Engineer: Which surface does this minibinder cover on its target, a bacterial PIN domain-containing protein?

The target sequence is MNGIADTGFLVAFAARRDRFFPWAHALAERVEEPLLTCEPVLAEAAFHLRNSALVLRMLETGLVRVAFAIESHQSRLTALAKRYADQAPDLADLCLIRLSELHPKLPVITVDGDFRVYRRNGREAIPVIMPPGR

The starting binder is RYRRRRRRALSADEINDLLFNTVVVDVFLLVRHDKDISKEDKREFFRGLREYFLSSDDPEELAQWGLRWLRERLRRRRR

Predicted structure:
Amino acid sequence: MNGIADTGFLVAFAARRDRFFPWAHALAERVEEPLLTCEPVLAEAAFHLRNSALVLRMLETGLVRVAFAIESHQSRLTALAKRYADQAPDLADLCLIRLSELHPKLPVITVDGDFRVYRRNGREAIPVIMPPGR
Amino acid sequence: RYRRRRRRALSADEINDLLFNTVVVDVFLLVRHDKDISKEDKREFFRGLREYFLSSDDPEELAQWGLRWLRERLRRRRR
Repeated sequence: MNGIADTGFLVAFAARRDRFFPWAHALAERVEEPLLTCEPVLAEAAFHLRNSALVLRMLETGLVRVAFAIESHQSRLTALAKRYADQAPDLADLCLIRLSELHPKLPVITVDGDFRVYRRNGREAIPVIMPPGR
Repeated sequence: RYRRRRRRALSADEINDLLFNTVVVDVFLLVRHDKDISKEDKREFFRGLREYFLSSDDPEELAQWGLRWLRERLRRRRR
């Protein structure tokens, strides 16, 4: 399977005390191609893990691949930021919405139920994979 | 959502967790990319890894568990 990796998945995969650590490892076993992501997600993961080397290792080994350039999508990201201003989205959230527009068959893999409020291409629901009970 | 700023030094427990997490991820990724391990053996390894990290706090014991698993796997494949 393939997908788009949010910060919460990467943190859960790499932090044994994260409540979703077993779920993240079980899902990673099923991933056969690099999960797509963006640099803001990698920065957030490195910050929360306090371990930039480990995040760089995820890139090196092919767990994730950066598949997004913010400058190429500035206009669309600005429009999304304005549309969702009341949600106070992080830059990573905006990039993930746009990644989902660019890769419509790939789910966003997240632990954050709040991500469900976002839409792509106007009113279209974004496919997500979340831990059970979320 | 995670907060972005952390100012204090890591405690001894946090350092141990950081080392443990590094070993778990490295062991996972090394086995995933090993061409000589079958998909069935990888699934068995990852199941054992999950069972181990739910019950252990020691990164050196985790690394030694991984090495013992590989040695026993090789012994079983030899006939």

Analyst: It covers a patch of helices and loops where the target's nonpolar Phe13, Ala14, Phe21 and Leu54 lie among the charged Arg16, Arg17, Glu29, Arg50 and Arg57. The binder meets it with two helices and nearby loops. All structures and changes in binding here come from computation, not experiment. Each mutant is compared with the parent, the best design up to that point.

Engineer: What does valine in place of the binder's Arg50 do? That second-helix arginine forms a salt bridge with target Glu29.

Analyst: The predicted effect is negative, so arginine stays. The mutant has no reliable placement on the target, but a short, uncharged valine cannot make that bridge, which is the likely cost.

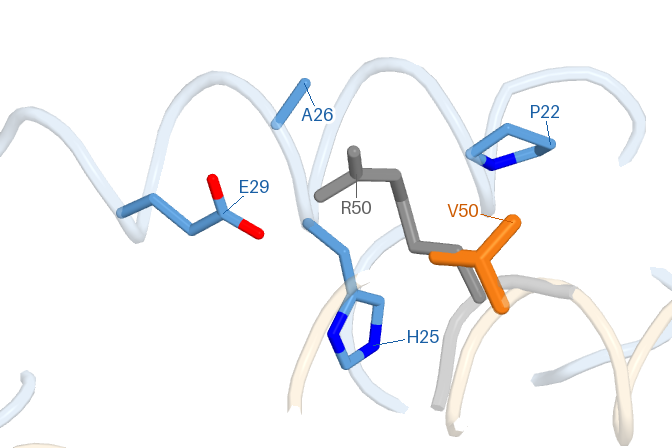
Valine in place of binder Arg50, with the old side chain gray, the new one orange, and target Pro22, His25, Ala26 and Glu29 blue. The close-ups each come from a single predicted structure, whose polar contacts are dashed; the text counts only contacts that most of the models share.

Engineer: And glutamate in place of Arg1, a binder loop residue with no steady target contact?

Analyst: The predicted effect is neutral, and the swap is not kept. Glutamate finds no partner either, although binder Arg32 now rests against target Val31.

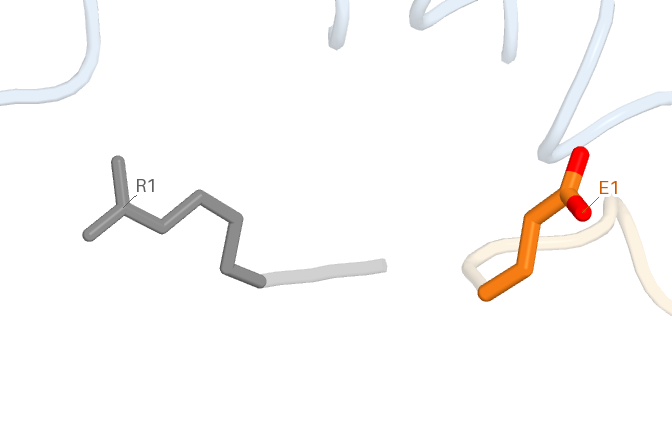
Glutamate in place of Arg1, with the old binder laid onto the new pose.

Engineer: What about histidine in place of Arg32, in the binder's first helix? The arginine lies against target Glu29 and hydrogen-bonds to the backbone of Ala28, Glu29 and Val31.

Analyst: The modelled interaction gets stronger, and this mutant becomes the parent. Histidine keeps the Glu29 packing and Val31 bond, while binder Phe53 loses touch with target His25. The contacts don't explain the gain, though a less flexible side chain may cost less to hold still.

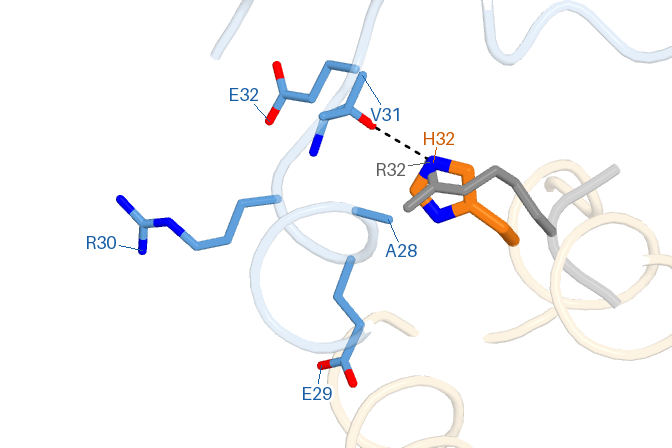
Histidine in place of Arg32, beside target Ala28, Glu29 and Val31.

Engineer: How does serine in place of Arg43 fare? That position in the binder's second helix has no lasting contact with the target.

Analyst: Predicted binding is essentially unchanged, so the parent stands. Serine also stays clear of the target, probably explaining the indifference.

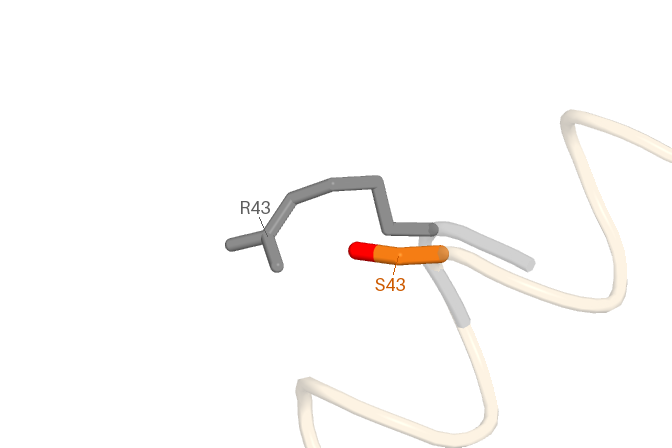
Serine in place of Arg43, with no target residue close enough to draw.

Engineer: Take alanine in place of Phe20 and tyrosine in place of His32. In the binder's first helix, Phe20 leans on target Arg16, and His32 meets target Glu29 and Val31.

Analyst: The pair is predicted to destabilize the complex and is dropped. The new contacts are uncertain. Alanine may leave Arg16 uncovered, or tyrosine may fit poorly against the target backbone.

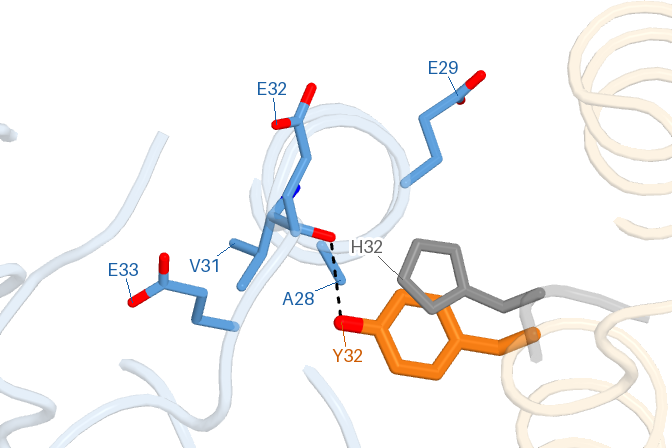
Tyrosine in place of His32, near target Ala28, Glu29, Val31 and Glu32.

Engineer: What of phenylalanine in place of Asn21? This first-helix asparagine touches target Ala14 and Ala15 and hydrogen-bonds to the backbone of Ala14 and Arg16.

Analyst: The modelled interaction gets much weaker, with no dependable binding geometry, so asparagine remains. A phenyl ring cannot replace the amide's hydrogen bonds and is probably too bulky so near the target backbone.

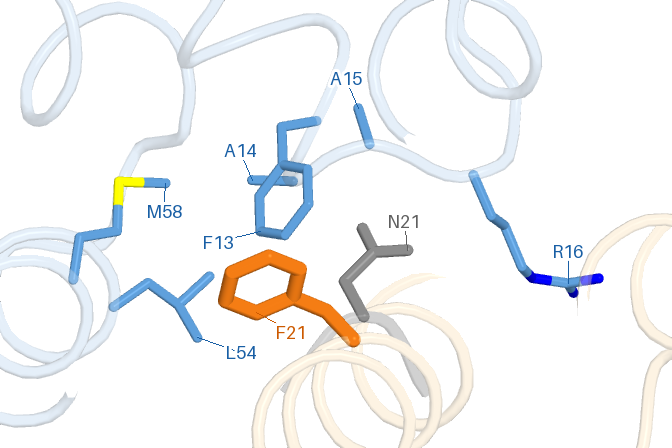
Phenylalanine in place of Asn21, among target Phe13, Ala14, Ala15 and Arg16.

Engineer: Suppose the binder has asparagine in place of Arg8, glutamine in place of Phe20 and asparagine in place of Leu29. Loop residue Arg8 makes a backbone hydrogen bond with target Arg50, Phe20 covers target Arg16, and first-helix Leu29 touches target Thr61 and Leu63.

Analyst: The predicted effect is strongly negative, and none is kept. The arrangement is unresolved, but making two nonpolar contact residues polar plausibly sacrifices packing. No single swap can take the blame.

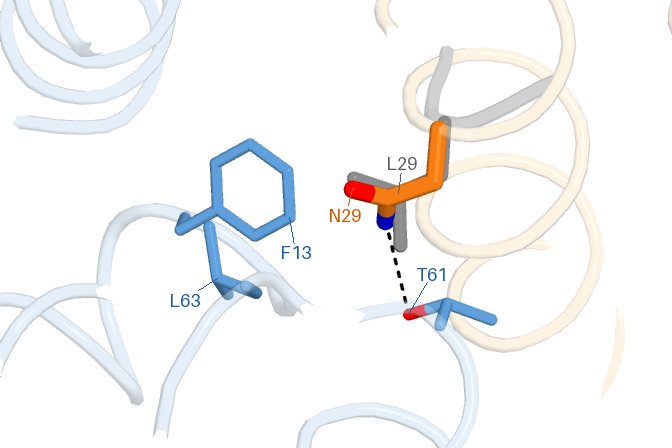
Asparagine in place of Leu29, with target Phe13, Thr61 and Leu63.

Engineer: How about histidine in place of Asn16, proline in place of Asp17 and proline in place of Asp57? On the binder's first helix, Asn16 grazes target Arg16, and Asp17 forms salt bridges with target Arg16 and Arg17. Loop residue Asp57 also pairs with Arg16.

Analyst: Together they are predicted to destabilize the complex greatly, and the parent stays. No clear pose emerges. Losing both carboxylates probably hurts, and proline may also distort the helix.

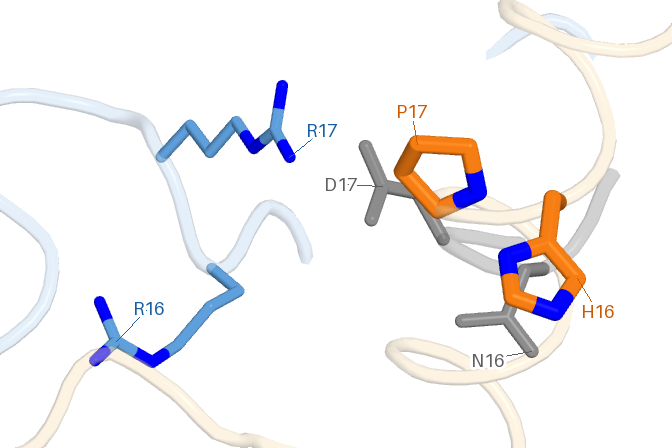
Proline in place of Asp17 and histidine in place of Asn16, by target Arg16 and Arg17.

Engineer: And serine in place of Asp17 alone, opposite those same target arginines?

Analyst: The modelled interaction gets weaker, so aspartate is retained. The new contacts can't be trusted, but this isolated swap suggests that the negative charge matters, since a hydroxyl cannot form a salt bridge.

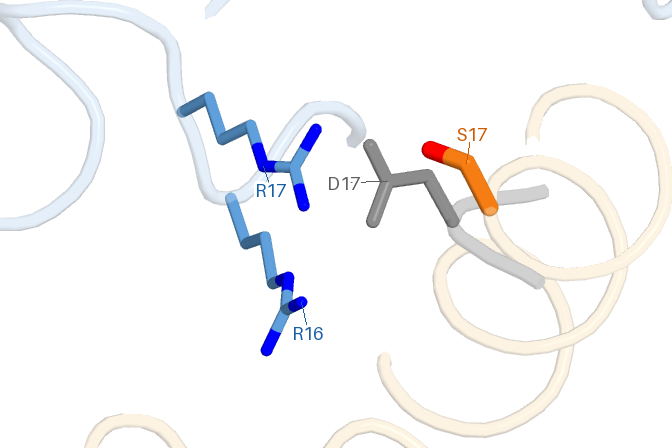
Serine in place of Asp17, facing target Arg16 and Arg17.

Engineer: What if serine in place of Asp17 comes with tyrosine in place of the binder's Leu54, a second-helix residue without a steady target partner?

Analyst: The predicted effect is again negative, and both are discarded. Serine makes no lasting contact, and tyrosine only brushes target Arg16 and Pro22. Binder Glu14 gains a salt bridge to target Arg50, apparently too little to offset those lost with Asp17.

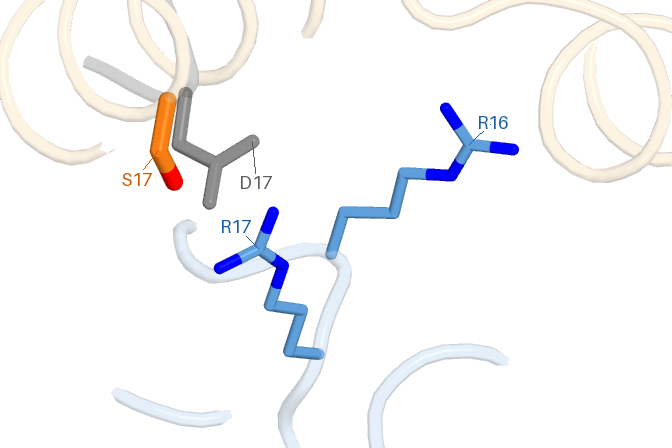
Serine in place of Asp17 in the double mutant, with target Arg16 and Arg17.

Engineer: Consider tyrosine in place of Leu18, leucine in place of Phe28 and asparagine in place of Lys39. In the first helix, Leu18 touches target Asn51, and Phe28 nestles among target Phe13, His25, Ala28 and Glu29. Second-helix Lys39 just reaches target Glu32.

Analyst: The modelled interaction becomes far weaker, leaving the parent in place. Without a credible pose, I can only suggest that leucine underfills the ring's space or that tyrosine crowds Asn51.

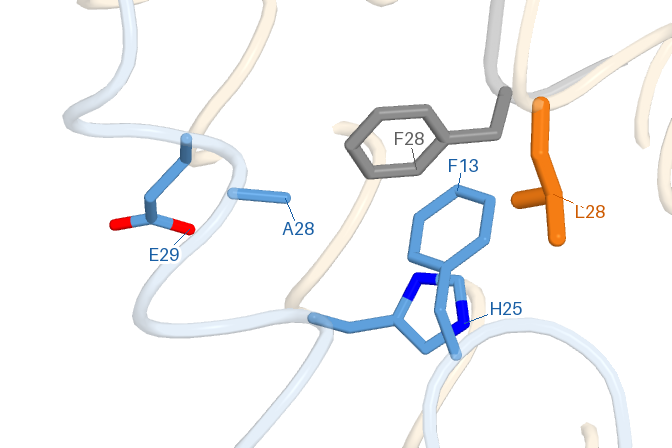
Leucine in place of Phe28, among target Phe13, His25, Ala28 and Glu29.

Engineer: What happens with arginine in place of Leu10, a binder loop residue lying against target Arg50?

Analyst: It is predicted to destabilize the complex, so leucine stays. The new arginine hydrogen-bonds to that residue's backbone, but the packing goes, and binder Arg7 loses its hold on target Phe47. A nonpolar neighbor probably suits target Arg50 better than another positive charge.

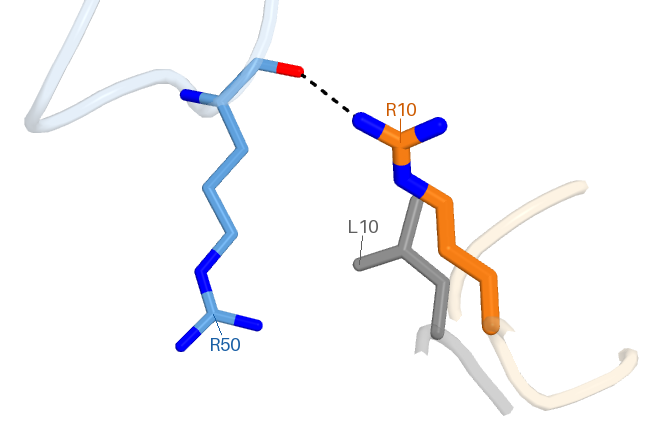
Arginine in place of Leu10, next to target Arg50.

Engineer: How does the binder do with glutamate in place of Asp26, leucine in place of His32 and isoleucine in place of Arg50? First-helix Asp26 pairs with target Arg57, His32 bonds to target Val31, and binder Arg50 pairs with target Glu29.

Analyst: There is a large negative predicted effect, and the set is rejected. Its contacts are unclear. Glutamate preserves the charge, so suspicion falls more on the nonpolar replacements, whose side chains can form neither hydrogen bonds nor salt bridges.

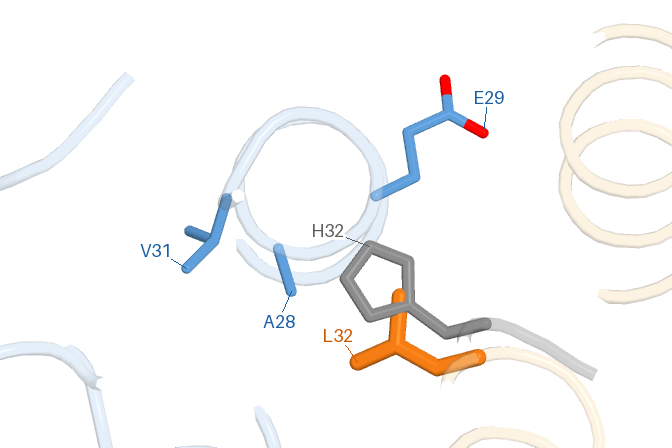
Leucine in place of His32, near target Ala28, Glu29 and Val31.

Engineer: And leucine in place of Phe20, the binder ring resting on target Arg16?

Analyst: The modelled interaction holds about level, and the parent is unchanged. Leucine still covers Arg16, so aromaticity seems unnecessary there. Binder Val24 and Phe53 gain packing against target Phe21 and Arg16 respectively, while binder Asn21 loses its bond to target Ala14.

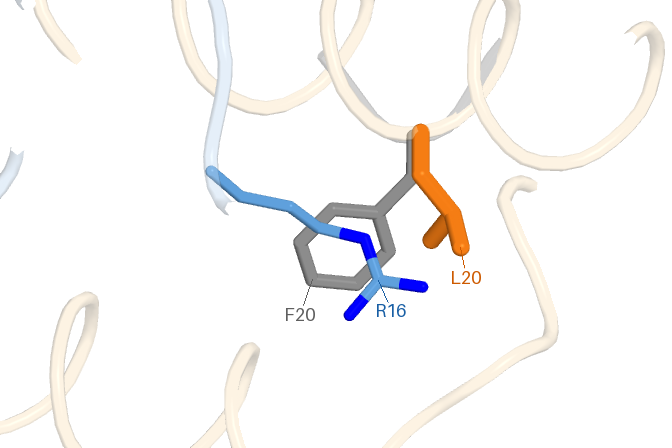
Leucine in place of Phe20, beside target Arg16.

Engineer: What about phenylalanine in place of Leu29 with lysine in place of His32? The leucine contacts target Thr61 and Leu63, the histidine target Glu29 and Val31.

Analyst: The predicted effect is about nil, so neither carries forward. Phenylalanine keeps leucine's contacts and reaches target Phe13, while lysine bonds to the target backbone much as the original arginine does. Added contacts need not mean stronger predicted binding, though these swaps could also offset each other.

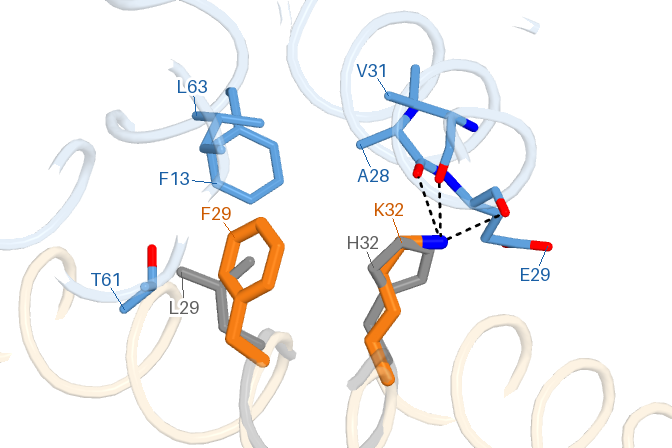
Lysine in place of His32 and phenylalanine in place of Leu29, with target Phe13, Glu29, Val31, Thr61 and Leu63.

Engineer: Take alanine in place of Val24 and glutamate in place of Asp26. In the first helix, the valine skims target Phe21 and His25, and the aspartate forms a salt bridge with target Arg57.

Analyst: This pair is predicted to stabilize the complex and becomes the parent. Glutamate keeps the bridge and also lies along Arg57, while alanine has no steady contact. Binder Phe53 regains target His25, and binder Asn21 loses its bond to target Ala14. Glutamate's extra reach may help, but neither swap is isolated.

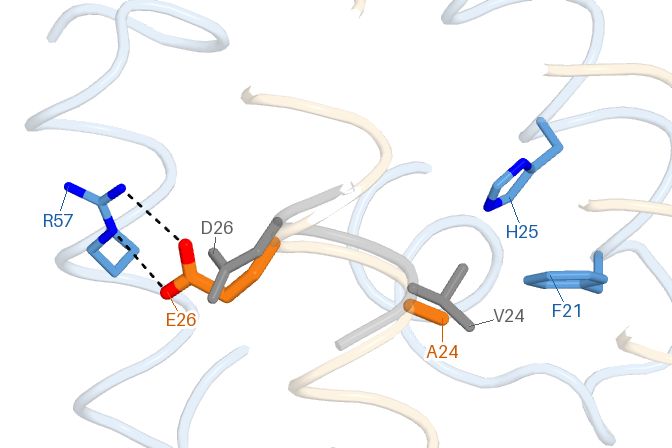
Glutamate in place of Asp26 and alanine in place of Val24, with target Phe21, His25 and Arg57.

Engineer: What comes of phenylalanine in place of Leu18, tyrosine in place of Phe28 and isoleucine in place of Leu29? On the target, they respectively touch Asn51, the patch around Phe13 and His25, and Thr61 with Leu63.

Analyst: The modelled interaction gets much weaker, and all three are set aside. The binder's position is uncertain. Though chemically conservative, the swaps add bulk, a hydroxyl and different branching, which a close-fitting helix face may not accommodate together.

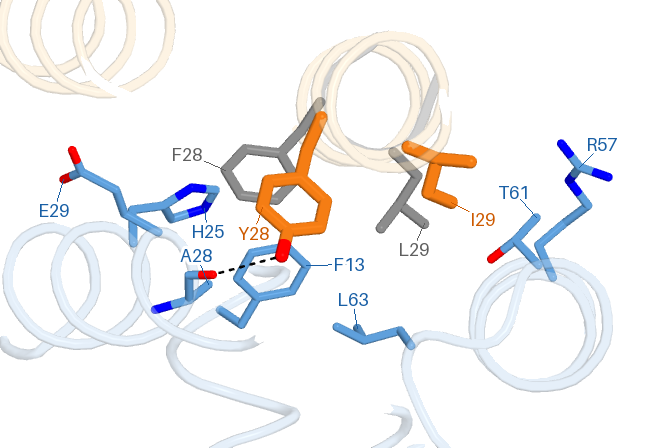
Tyrosine in place of Phe28 and isoleucine in place of Leu29, near target Phe13, His25, Thr61 and Leu63.

Engineer: How about glutamine in place of Glu26, isoleucine in place of Phe28 and methionine in place of Phe53? Glu26 pairs with target Arg57, and Phe28 sits by target Phe13. Second-helix Phe53 touches target Phe21 and His25 and makes a backbone hydrogen bond to target Arg16.

Analyst: These are predicted to destabilize the complex severely, so the parent remains. No trustworthy structure results. Losing the salt bridge or the flat ring of Phe28 could explain it, but the contributions can't be separated.

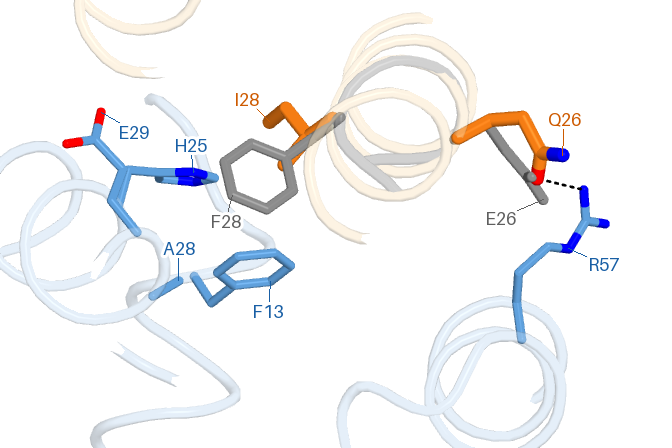
Isoleucine in place of Phe28 and glutamine in place of Glu26, with target Phe13, His25, Glu29 and Arg57.

Engineer: And glycine in place of Arg8, alanine in place of Phe53 and isoleucine in place of the binder's Leu54? Arg8 has its backbone bond to target Arg50, with their like charges close together. Phe53 meets target Arg16, Phe21 and His25, and Leu54 has no regular partner.

Analyst: The predicted effect is positive, and all three carry forward. Glycine hardly contacts target Arg50, alanine keeps the Arg16 bond and Phe21 contact, and isoleucine stays off the target. Binder Leu49 and Arg50 now press against target His25, with the arginine also hydrogen-bonding to it. Less charge repulsion or repacking around His25 may be responsible, though no swap earns the credit alone.

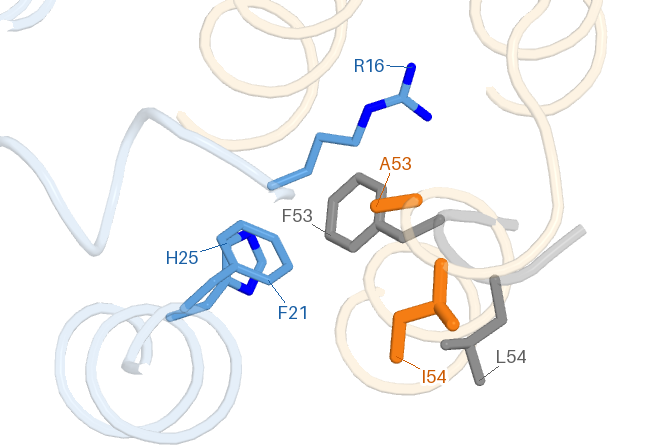
Alanine in place of Phe53 and isoleucine in place of binder Leu54, by target Arg16, Phe21 and His25.

Engineer: Which design is best overall?

Analyst: That mutant, whose modelled interaction is far stronger than the starting binder's. It carries Gly8, Ala24, Glu26, His32, Ala53 and Ile54.

Its sequence is RYRRRRRGALSADEINDLLFNTVAVEVFLLVHHDKDISKEDKREFFRGLREYAISSDDPEELAQWGLRWLRERLRRRRR

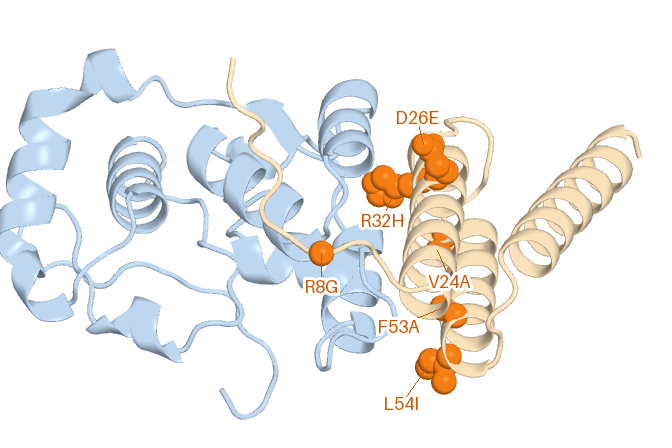
The whole final complex, with the target pale blue, the binder pale orange and side chains that differ from the start as orange spheres.

Engineer: So what does this target want from a binder?

Analyst: The predictions favor a closely fitted nonpolar helix face: binder Val25 and Phe28 against target Phe13, Leu29 against target Thr61 and Leu63, and Leu18 by target Asn51. Compact polar side chains, the binder's Asn21, His32 and His33, hydrogen-bond to the target backbone.

They also favor complementary charges around that face. Binder Asp17 and Asp57 meet target Arg16 and Arg17, Glu26 meets target Arg57, Glu14 meets target Arg50, and the binder's own Arg50 meets target Glu29. Target arginines also accept nonpolar cover, from Leu10 and from phenylalanine or leucine at binder position 20. Binder positions 8, 24 and 53 can be small, at least in these combinations.

The predictions argue against a bulky ring at binder position 21, removing the charge at 17 or 50, and adding a positive charge at 10. Reshaping Phe28 along with other interface residues also fares badly, although its own share remains uncertain.